Nanobody variants against a Deinococcus DUF4402 domain-containing protein

The binder covers a surface of a DUF4402 domain-containing protein from Deinococcus where strands and neighbouring loops present leucines and aromatic rings among polar and acidic side chains. All structures and binding effects described here are predicted by computation, and none is measured.

Target sequence: MRRTVCLLLALAGQAGAQFAAPGITLTPSSTQAAPLEVARHVLVQPERLETRLQTGYTTGNLNFTLFSEVNTEVVLKTSDPRLVLLGSENGVVRLNAYSLQSVSGVALGAHNGTLTVSNRAGQVLVTVPYIVAPAKALNQSVSFYYTPGSNQGSLSYAVSGNPQSPLDPRWSMSVGVNVNPREGRVGGSVGLNVSW

Starting nanobody (VHH) sequence: EVQLVESGGGLVQPGGSLRLSCAASGFTFSDYGMSWVRQAPGKGLEWIGRINTGGSTKYNPSLKSLVTISRDNSKNTLYLQMNSLRAEDTATYYCARAGKKGDRNPYVIPAYWGQGTTVTVSS

Predicted starting complex, target first:
């Protein structure tokens, strides 16, 4: 329960990249009085879904939008259970005519698959490929420090791997150069850290 | 770098008219279709319509009698003319970039959005 709540909050923070409009939320569709039709056409945007695992995490966020010209229900299925769609009961999503319906998903691990959108009659309306890329393999940084009181400067470059699962080792490497003009010396350092 | 800036919102009396503008930058405006979408307080996003690169329009049937979408490629500007406004038309109105030239899908869900302009219809 608590992990699910944290994931939902993280997804909300990530949705802004695809939608610039402020105040967009996952608003439940409500058409209690409106009749439902069997849709023959539903649009999915984007037409190809791509995301990447977050740096330092084994999860990634995937968001998309559904659009229908009729009041309808659609059934969403993924080809891989590692893509978990949020806010849908048993994969069923209610679409109001001419309304944009956002759907959020959490990918558990890197993988590729397809999203299938079907109507309640069982007809497949659209199949959308998706890609969940691994987190970036390497993080890189450059640091510069100068200590006025000791007249010392340093420049360092660090690189580290991103674990793709909890069992992957964490590692980092760094190299640095240190100078002290008062002593007429130049020093260097190499660091390597590995943990399991 | 795509920027869309809506303007022209404000307070209007029921039955009144209003024209919204959307200034576009950061892309070749004439290569893309454009859309209008709105969101009333506490409601979901509602598609108003779109205009393609050739000027052809398509509208939400429930709004078709109330709105007209046009564009001026020389000014990189999209327009929404609204007439006979009702209280239920109170919403934030967003312009959005739709499909590129040659896209045959008439119902393009927008990928880029402006920040919105608020229209309030009240006595």
């Amino acid at each position: 329960m608590r992990r699910t709540v944290c994931l939902l909050l993280a997804l909300a923070g990530q949705a802004g990249a695809q939608f610039a409009a402020p105040g967009i939320t996952l608003t439940p569709s409500s058409t209690q009085a409106a009749p439902l039709e069997v849709a023959r056409h539903v649009l999915v945007q984007p037409e190809r879904l791509e995301t990447r695992l977050q740096t330092g995490y084994t999860t990634g966020n995937l968001n998309f939008t559904l659009f229908s010209e009729v009041n309808t229900e659609v059934v969403l299925k993924t080809s891989d259970p590692r893509l978990v769609l949020l806010g849908s009961e048993n994969g069923v999503v209610r679409l109001n005519a001419y309304s944009l319906q956002s759907v959020s998903g959490v990918a558990l691990g890197a993988h590729n698959g397809t999203l299938t959108v079907s109507n309640r009659a069982g007809q497949v309306l659209v199949t959308v490929p998706y890609i969940v890329a691994p987190a970036k393999a390497l993080n890189q940084s450059v640091s510069f420090y100068y200590t006025p009181g000791s007249n010392q400067g340093s420049l360092s470059y660090a690189v580290s791997g991103n674990p793709q699962s909890p069992l992957d080792p964490r590692w980092s490497m760094s190299v640095g150069v240190n100078v002290n003009p008062r002593e007429g010396r130049v020093g260097g350092s190499v660091g390597l850290n590995v943990s399991w | 770098e795509v920027q869309l800036v809506e303007s022209g919102g404000g307070l209007v009396q029921p039955g009144g008219s209003l024209r919204l503008s959307c200034a576009a930058s950061g892309f070749t405006f004439s290569d893309y279709g454009m859309s209008w979408v709105r969101q009333a307080p506490g409601k979901g996003l509602e598609w108003i319509g779109r205009i393609n690169t050739g000027g052809s329009t398509k509208y939400n049937p429930s709004l078709k009698s109330l709105v007209t979408i046009s564009r001026d490629n020389s000014k990189n500007t999209l327009y929404l003319q609204m007439n006979s406004l009702r209280a239920e038309d109170t919403a934030t109105y967003y312009c959005a970039r739709a499909g590129k030239k040659g896209d045959r899908n008439p119902y393009v869900i927008p990928a880029y959005w402006g920040q919105g302009t608020t229209v309030t219809v009240s006595s």

Residues are numbered sequentially along each chain, without an antibody numbering scheme. In the starting model, binder framework residues Leu45 and Trp47 form backbone hydrogen bonds with target Leu100 and Tyr98, respectively. The binder's third complementarity-determining region (CDR3) reaches target Leu43, Gln45, Phe67 and their neighbours through Asn105, Tyr107 and Ile109. Each variant is made from, and compared with, the best design so far, called the parent.

(1) If the binder takes on p.Lys58Glu and p.Pro110Ala, its engagement with the target is predicted to be severely impaired. In the parent, Lys58 of CDR2 grazes target Glu69, and Pro110 of CDR3 grazes target Gln45. The variant cannot be placed reliably on the target. A glutamate could repel Glu69 and an alanine could loosen the loop, but the two effects cannot be separated.

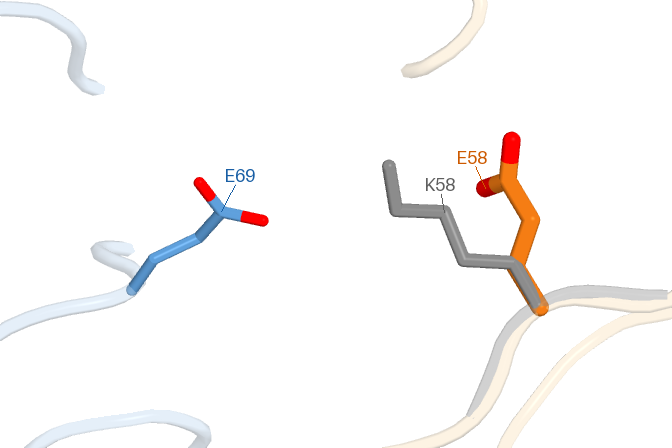
The p.Lys58Glu edit beside target Glu69, with the old side chain gray, the new one orange and the target blue. Only one of the repeated predictions is pictured each time, with dashes for its possible hydrogen bonds; the discussion ignores those that don't recur across predictions.

(2) Following p.Asn105Glu and p.Ala111Gly in CDR3, the modelled complex is about equally stable. Asn105 rests against target Leu43, whereas Glu105 only brushes Leu43 and Gln45, and Gly111 loses the alanine's faint contact with target Gln18. In the shifted pose, binder Lys58 gains a salt bridge to target Glu69 and binder Val108 a backbone hydrogen bond to target Gln45. These gains may offset packing lost by binder Tyr107 and Ile109. The parent is retained.

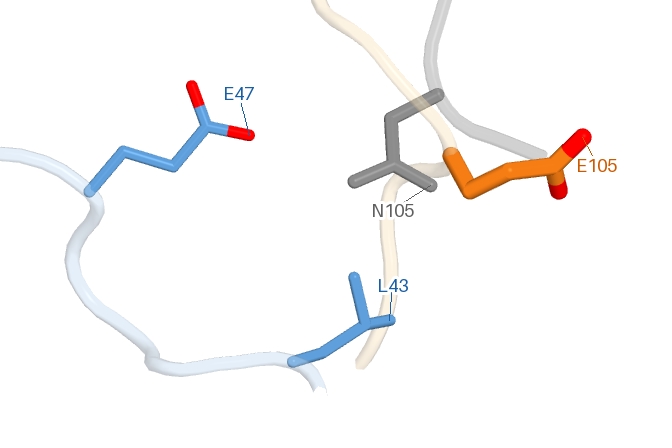
The p.Asn105Glu edit with target Leu43 and Glu47.

(3) The CDR3 edit p.Ile109Tyr is likely a wash for predicted binding. Ile109 lies against target Gln45, Thr65, Phe67 and Leu100, with a backbone hydrogen bond to Gln45. Tyrosine keeps only the packing with Gln45 and Leu100, but the binder shifts and its Lys58 pairs with target Glu69, which may compensate. The edit is not carried forward.

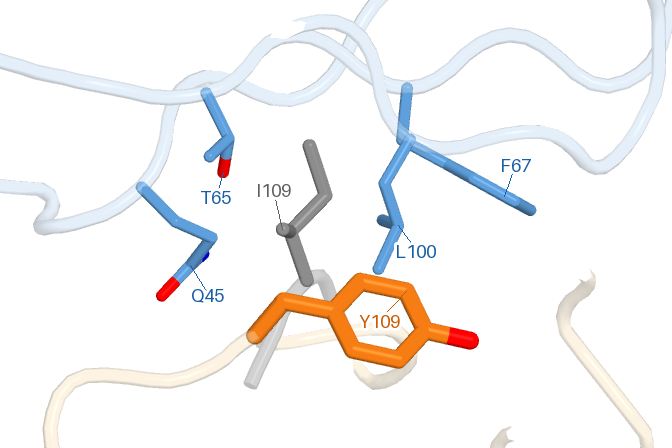
The p.Ile109Tyr edit with target Gln45, Thr65, Phe67 and Leu100.

(4) If CDR3 takes on p.Asn105Ile and p.Val108Lys, engagement is expected to be greatly weakened. The parent's Asn105 meets target Leu43, and its Val108 lightly touches target Gln45. Isoleucine might seem a natural partner for a leucine, but the variant has no dependable placement, so contacts cannot explain the loss or assign it to either edit.

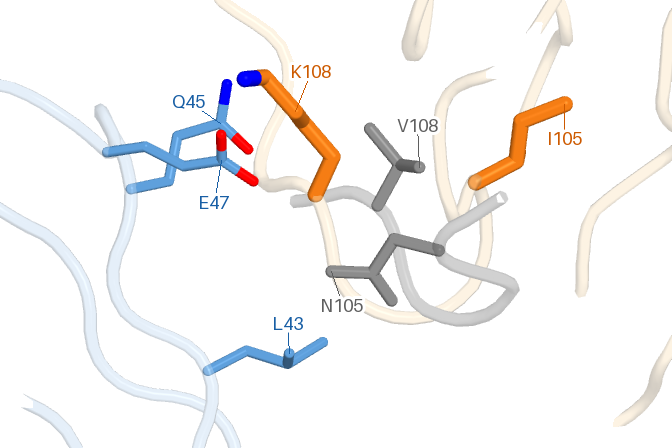
The p.Asn105Ile and p.Val108Lys edits with target Leu43, Gln45 and Glu47.

(5) Following p.Arg104Asn and p.Val108His in CDR3, the complex is predicted to be more stable. Arg104 has no lasting target contact, while Asn104 grazes target Glu47; His108 gives up the valine's slight contact with target Gln45. The pose shifts, bringing binder Pro110 onto target Leu100, while binder Asn105 leaves target Leu43 and binder Ile109 loses its backbone hydrogen bond. Neither new side chain makes a substantial contact, so the benefit may come from how the loop settles. Both edits are carried forward in the new parent.

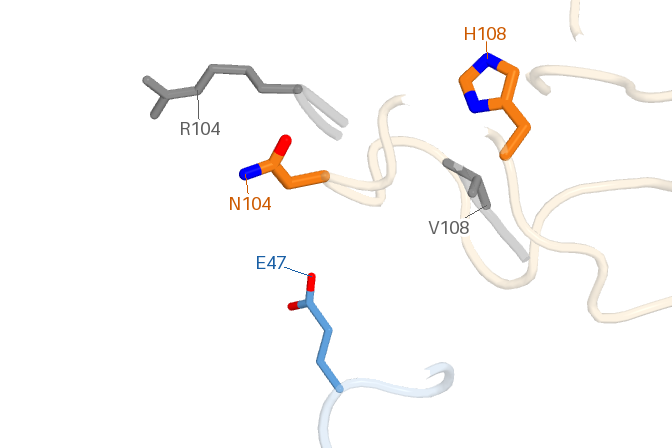
The p.Arg104Asn and p.Val108His edits with target Glu47.

(6) The edit p.Pro110Met is likely a major setback for computed binding. Proline sits against target Leu100, but methionine finds no steady partner. The binder moves, and although its Tyr107 gains target Tyr98, that residue leaves target Leu43, binder Val37 leaves target Leu100, and binder Ile109 leaves target Gln45. Proline's ring restricts the backbone and may hold CDR3 in a shape that a flexible hydrophobic residue cannot maintain.

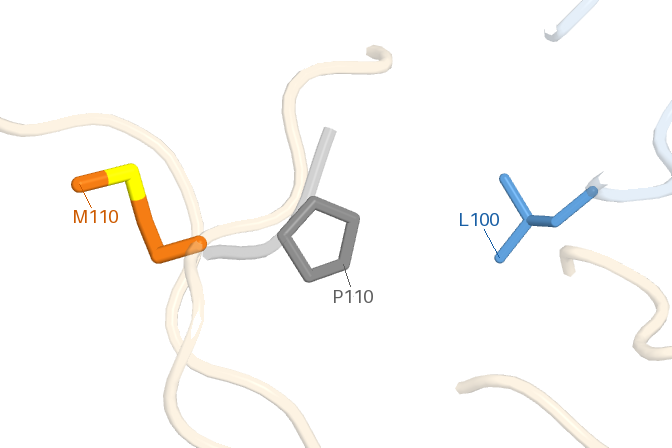
The p.Pro110Met edit with target Leu100.

(7) If the binder combines p.Pro110Met with p.Tyr112Met, its predicted engagement is sharply reduced. The edits remove both the proline against target Leu100 and a CDR3 tyrosine that skims target Phe19, and no reliable pose emerges. The first edit is already damaging alone, and the second does not rescue it.

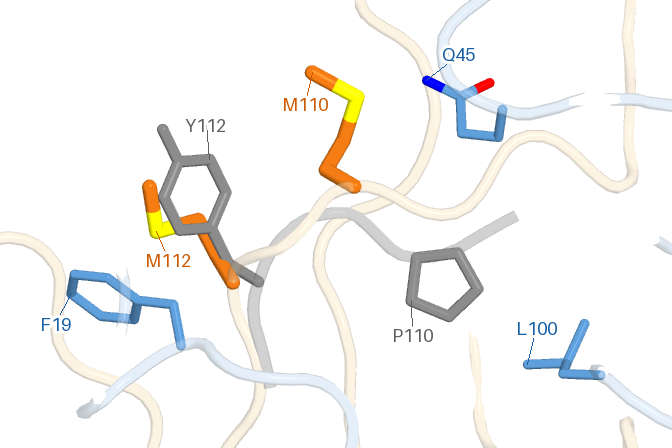
The p.Pro110Met and p.Tyr112Met edits with target Phe19, Gln45 and Leu100.

(8) Following p.Pro110Phe, the modelled complex is far less stable. Phenylalanine could in principle replace the proline's nonpolar contact with target Leu100, yet the binder's position becomes uncertain. Together with the methionine result, this suggests that compact shape or backbone restraint matters more here than hydrophobic area.

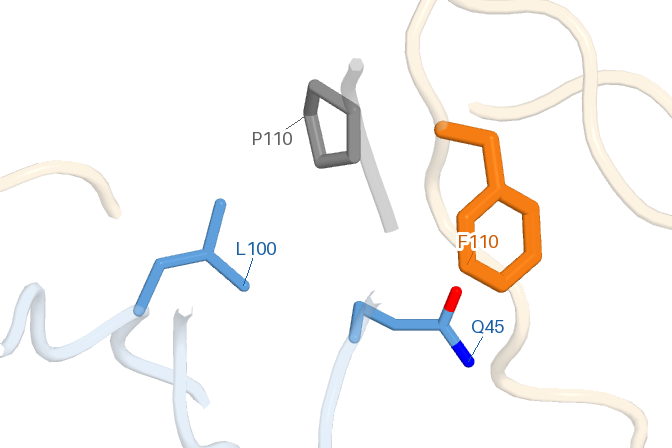
The p.Pro110Phe edit with target Gln45 and Leu100.

(9) The pair p.Pro110Gly and p.Tyr112Phe is predicted to be a large setback. The binder adopts a different pose, in which Gly110 merely brushes target Gln45 in place of the proline's contact with target Leu100. Phe112 loses the tyrosine's light touch on target Phe19. Glycine's backbone freedom is a plausible cause, although the missing tyrosine hydroxyl may also contribute.

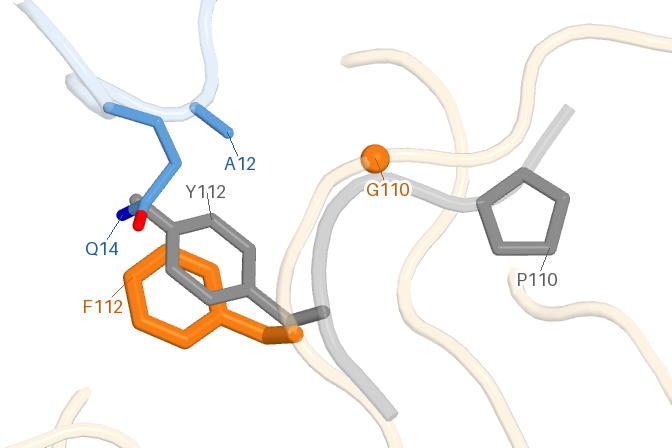
The p.Pro110Gly and p.Tyr112Phe edits with target Ala12 and Gln14.

(10) If CDR3 takes on p.Tyr107Lys, engagement is expected to be strongly impaired. Tyr107 lies against target Leu43, Phe67 and Glu69 and hydrogen-bonds to Glu69. Lysine trades all of this for a salt bridge with target Glu47. The shifted pose also pairs binder Lys58 with target Glu69 and brings binder His108 and Ile109 onto target Leu43. These additions apparently cannot replace a ring that covers nonpolar surface while presenting a hydrogen-bond donor.

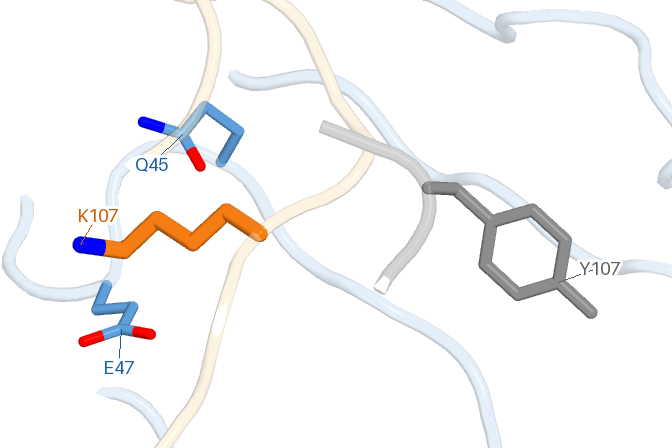
The p.Tyr107Lys edit with target Gln45 and Glu47.

(11) Following p.Asn104Asp and p.Ile109Phe, the computed complex is much less stable. In the parent, Asn104 is close to target Glu47, and Ile109 fits against target Gln45, Thr65, Phe67 and Leu100. The variant yields no trustworthy pose. Repulsion between the aspartate and Glu47 is one possible cause, and a poor fit of the rigid phenyl ring is another, though tyrosine is tolerated at position 109 in the starting design.

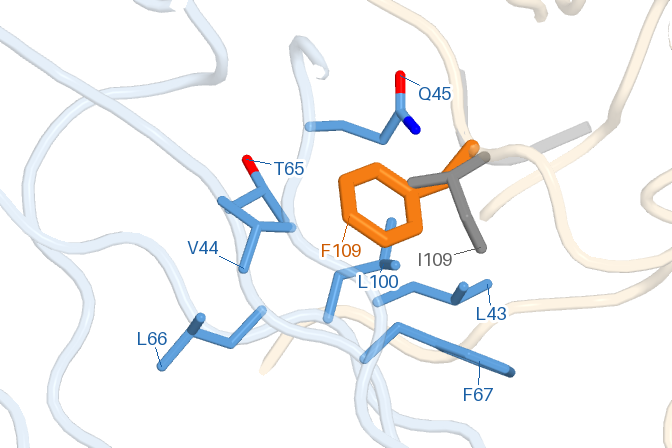
The p.Ile109Phe edit with target residues including Leu43, Gln45, Phe67 and Leu100.

(12) Combining p.Asn104Glu with p.Pro110Val is likely a severe setback for predicted binding. Neither new residue holds a target contact, so the light touch on target Glu47 and the proline's packing with target Leu100 both disappear. In the shifted pose, binder Ile109 regains its backbone hydrogen bond but stops packing against target Gln45 and Phe67. Valine is close to proline in size, which hints that size alone is insufficient, although the added acid confounds the comparison.

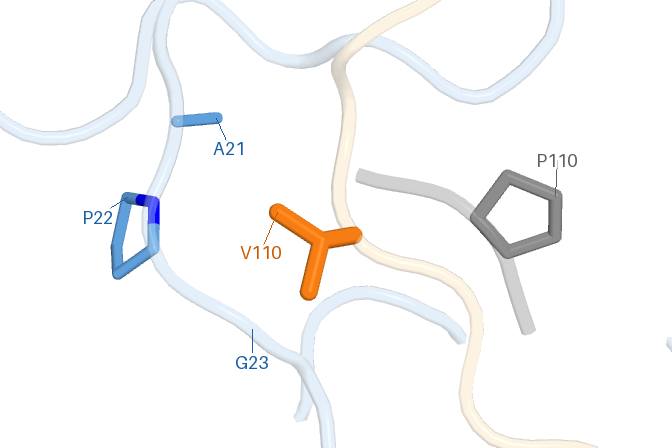
The p.Pro110Val edit with target Ala21, Pro22 and Gly23.

(13) If the binder takes on p.Ile109Tyr and p.Tyr112Trp, its modelled engagement is greatly impaired. Both side chains grow, one at the patch around target Phe67 and the other beside target Phe19, and the binder cannot be positioned with confidence. Tyr109 is roughly neutral in variant 3, so the loss may reflect the tryptophan, the combination or the changed parent.

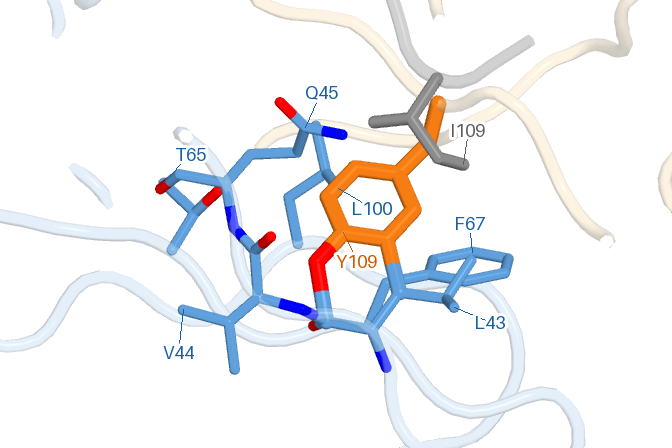
The p.Ile109Tyr edit with target residues including Leu43, Gln45, Phe67 and Leu100.

(14) Following p.Ile109Ser and p.Pro110Ser, the complex is predicted to be far less stable. The parent's two residues together cover target Gln45, Thr65, Phe67 and Leu100, whereas the variant has no well-defined placement. Small polar serines would bury less of this surface and leave the loop more mobile, and either effect could account for the result.

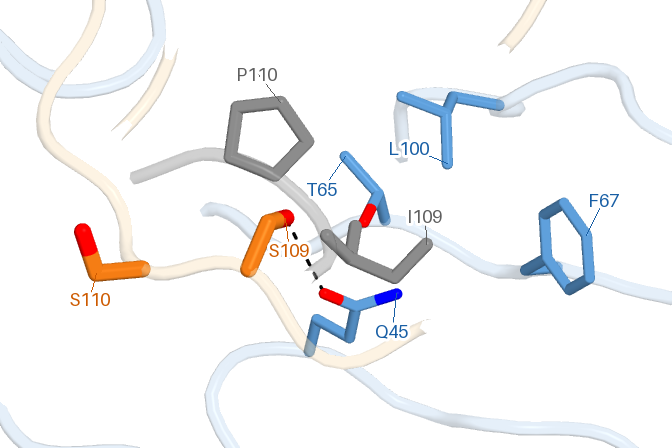
The p.Ile109Ser and p.Pro110Ser edits with target Gln45, Thr65, Phe67 and Leu100.

(15) The edit p.Ile109Met is expected to be a wash. Methionine keeps the isoleucine's contacts with target Gln45, Thr65, Phe67 and Leu100 and also reaches Leu43. As the pose shifts, Lys100 in the binder's CDR3 forms a salt bridge with target Glu47. The extra contacts bring no clear benefit, perhaps because ordering a flexible side chain has a cost. The parent remains variant 5.

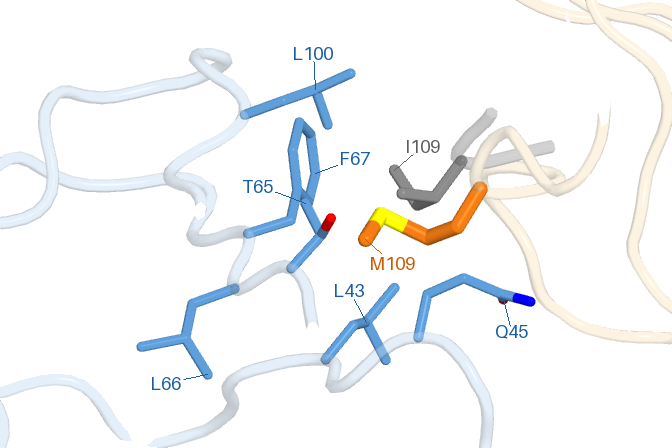
The p.Ile109Met edit with target Leu43, Gln45, Thr65, Leu66, Phe67 and Leu100.

(16) If the binder takes on p.Ile109Leu, its engagement is predicted to be enhanced. Leucine keeps target Gln45 and Phe67, gains Leu43 and releases Thr65 and Leu100. The pose shifts, and binder Lys100 again pairs with target Glu47. Methionine also gains that salt bridge and the Leu43 contact, so these alone do not explain the improvement. Leucine's shape, branched farther from the backbone than isoleucine and less flexible than methionine, may suit the patch better. This variant becomes the parent.

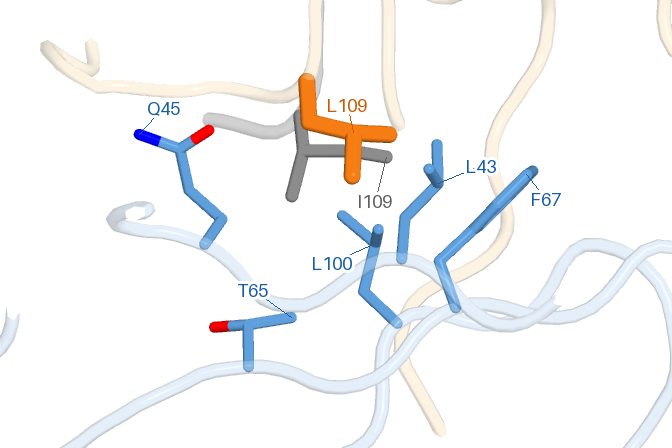
The p.Ile109Leu edit with target Leu43, Gln45, Thr65, Phe67 and Leu100.

(17) Following p.Lys100His and p.Leu109Asn, the modelled complex is much less stable. Histidine, shorter and mostly uncharged at neutral pH, is unlikely to preserve the lysine's salt bridge with target Glu47. Asparagine resembles leucine in outline but would place a polar amide against target Leu43 and Phe67. No reliable pose is available to check either explanation, and neither edit is tested alone.

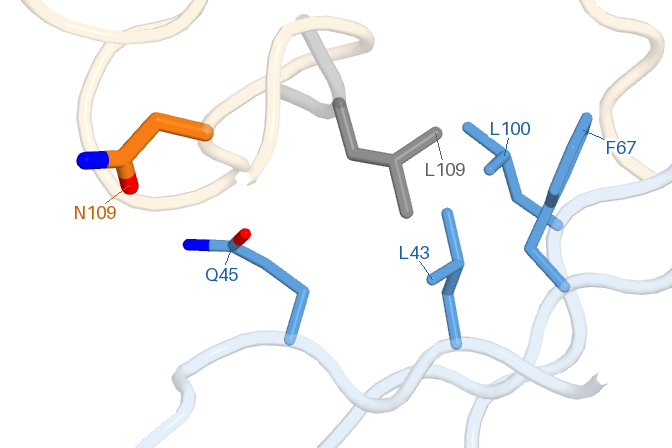
The p.Leu109Asn edit with target Leu43, Gln45, Phe67 and Leu100.

(18) The edit p.Pro110Asp is likely a major setback for predicted binding. Aspartate loses the contact with target Leu100 and finds no replacement. Binder Leu109 slides from target Leu43 and Gln45 onto Leu100, and the salt bridge to target Glu47 breaks, although binder Tyr107 gains a backbone hydrogen bond to target Gln45. The spread of these changes again suggests that the proline positions its neighbours. The edit is discarded.

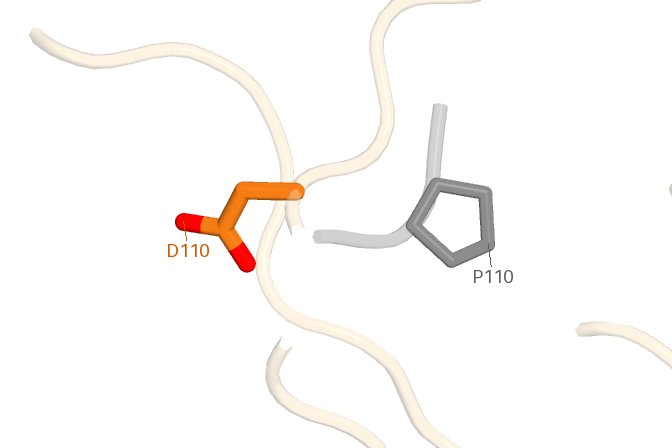
The p.Pro110Asp edit in close-up.

The best design overall is variant 16, which carries p.Arg104Asn, p.Val108His and p.Ile109Leu. Its predicted binding is far better than that of the starting design, and its interface is modelled with moderate confidence.

Final sequence: EVQLVESGGGLVQPGGSLRLSCAASGFTFSDYGMSWVRQAPGKGLEWIGRINTGGSTKYNPSLKSLVTISRDNSKNTLYLQMNSLRAEDTATYYCARAGKKGDNNPYHLPAYWGQGTTVTVSS

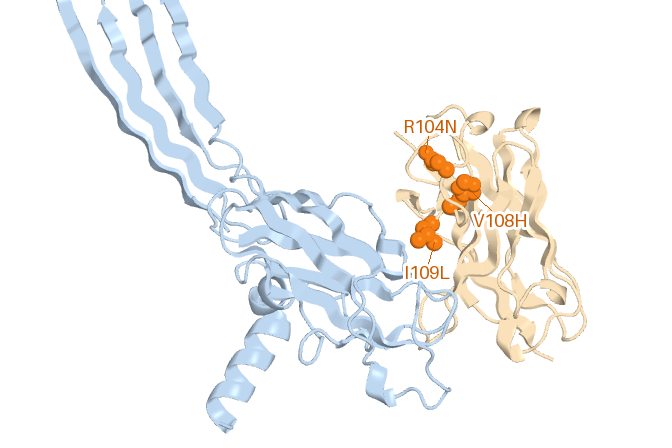
The whole final complex, with the target pale blue, the binder pale orange and the side chains that differ from the start as orange spheres.

The predictions favor a binder that holds the target's Tyr98 to Leu100 loop with its framework and covers target Leu43, Gln45 and Phe67 with CDR3. Binder Val37, Leu45 and Trp113 surround target Leu100, while binder Trp47, Asn60 and Pro61 meet target Tyr98, with backbone hydrogen bonds to both target residues. No variant edits these framework positions, so their importance is inferred from contacts alone.

Within CDR3, the predictions favor tyrosine at 107, spanning target Leu43 and Phe67 and hydrogen-bonding to Glu69; a medium-sized nonpolar residue at 109, preferably leucine; and proline at 110, against target Leu100. Binder Lys100 complements target Glu47, and binder Asn104 and His108 are supported only as a pair. The clearest change to avoid is replacing Pro110, since every variant that does so fares far worse, and lysine at 107 is also strongly disfavored. Small polar residues at 109, acids at 104 and replacements of Tyr112 appear unfavorable too, although each is seen only alongside another edit. On this surface, the models favor preserving the loop's nonpolar fit over simply adding bulk or salt bridges.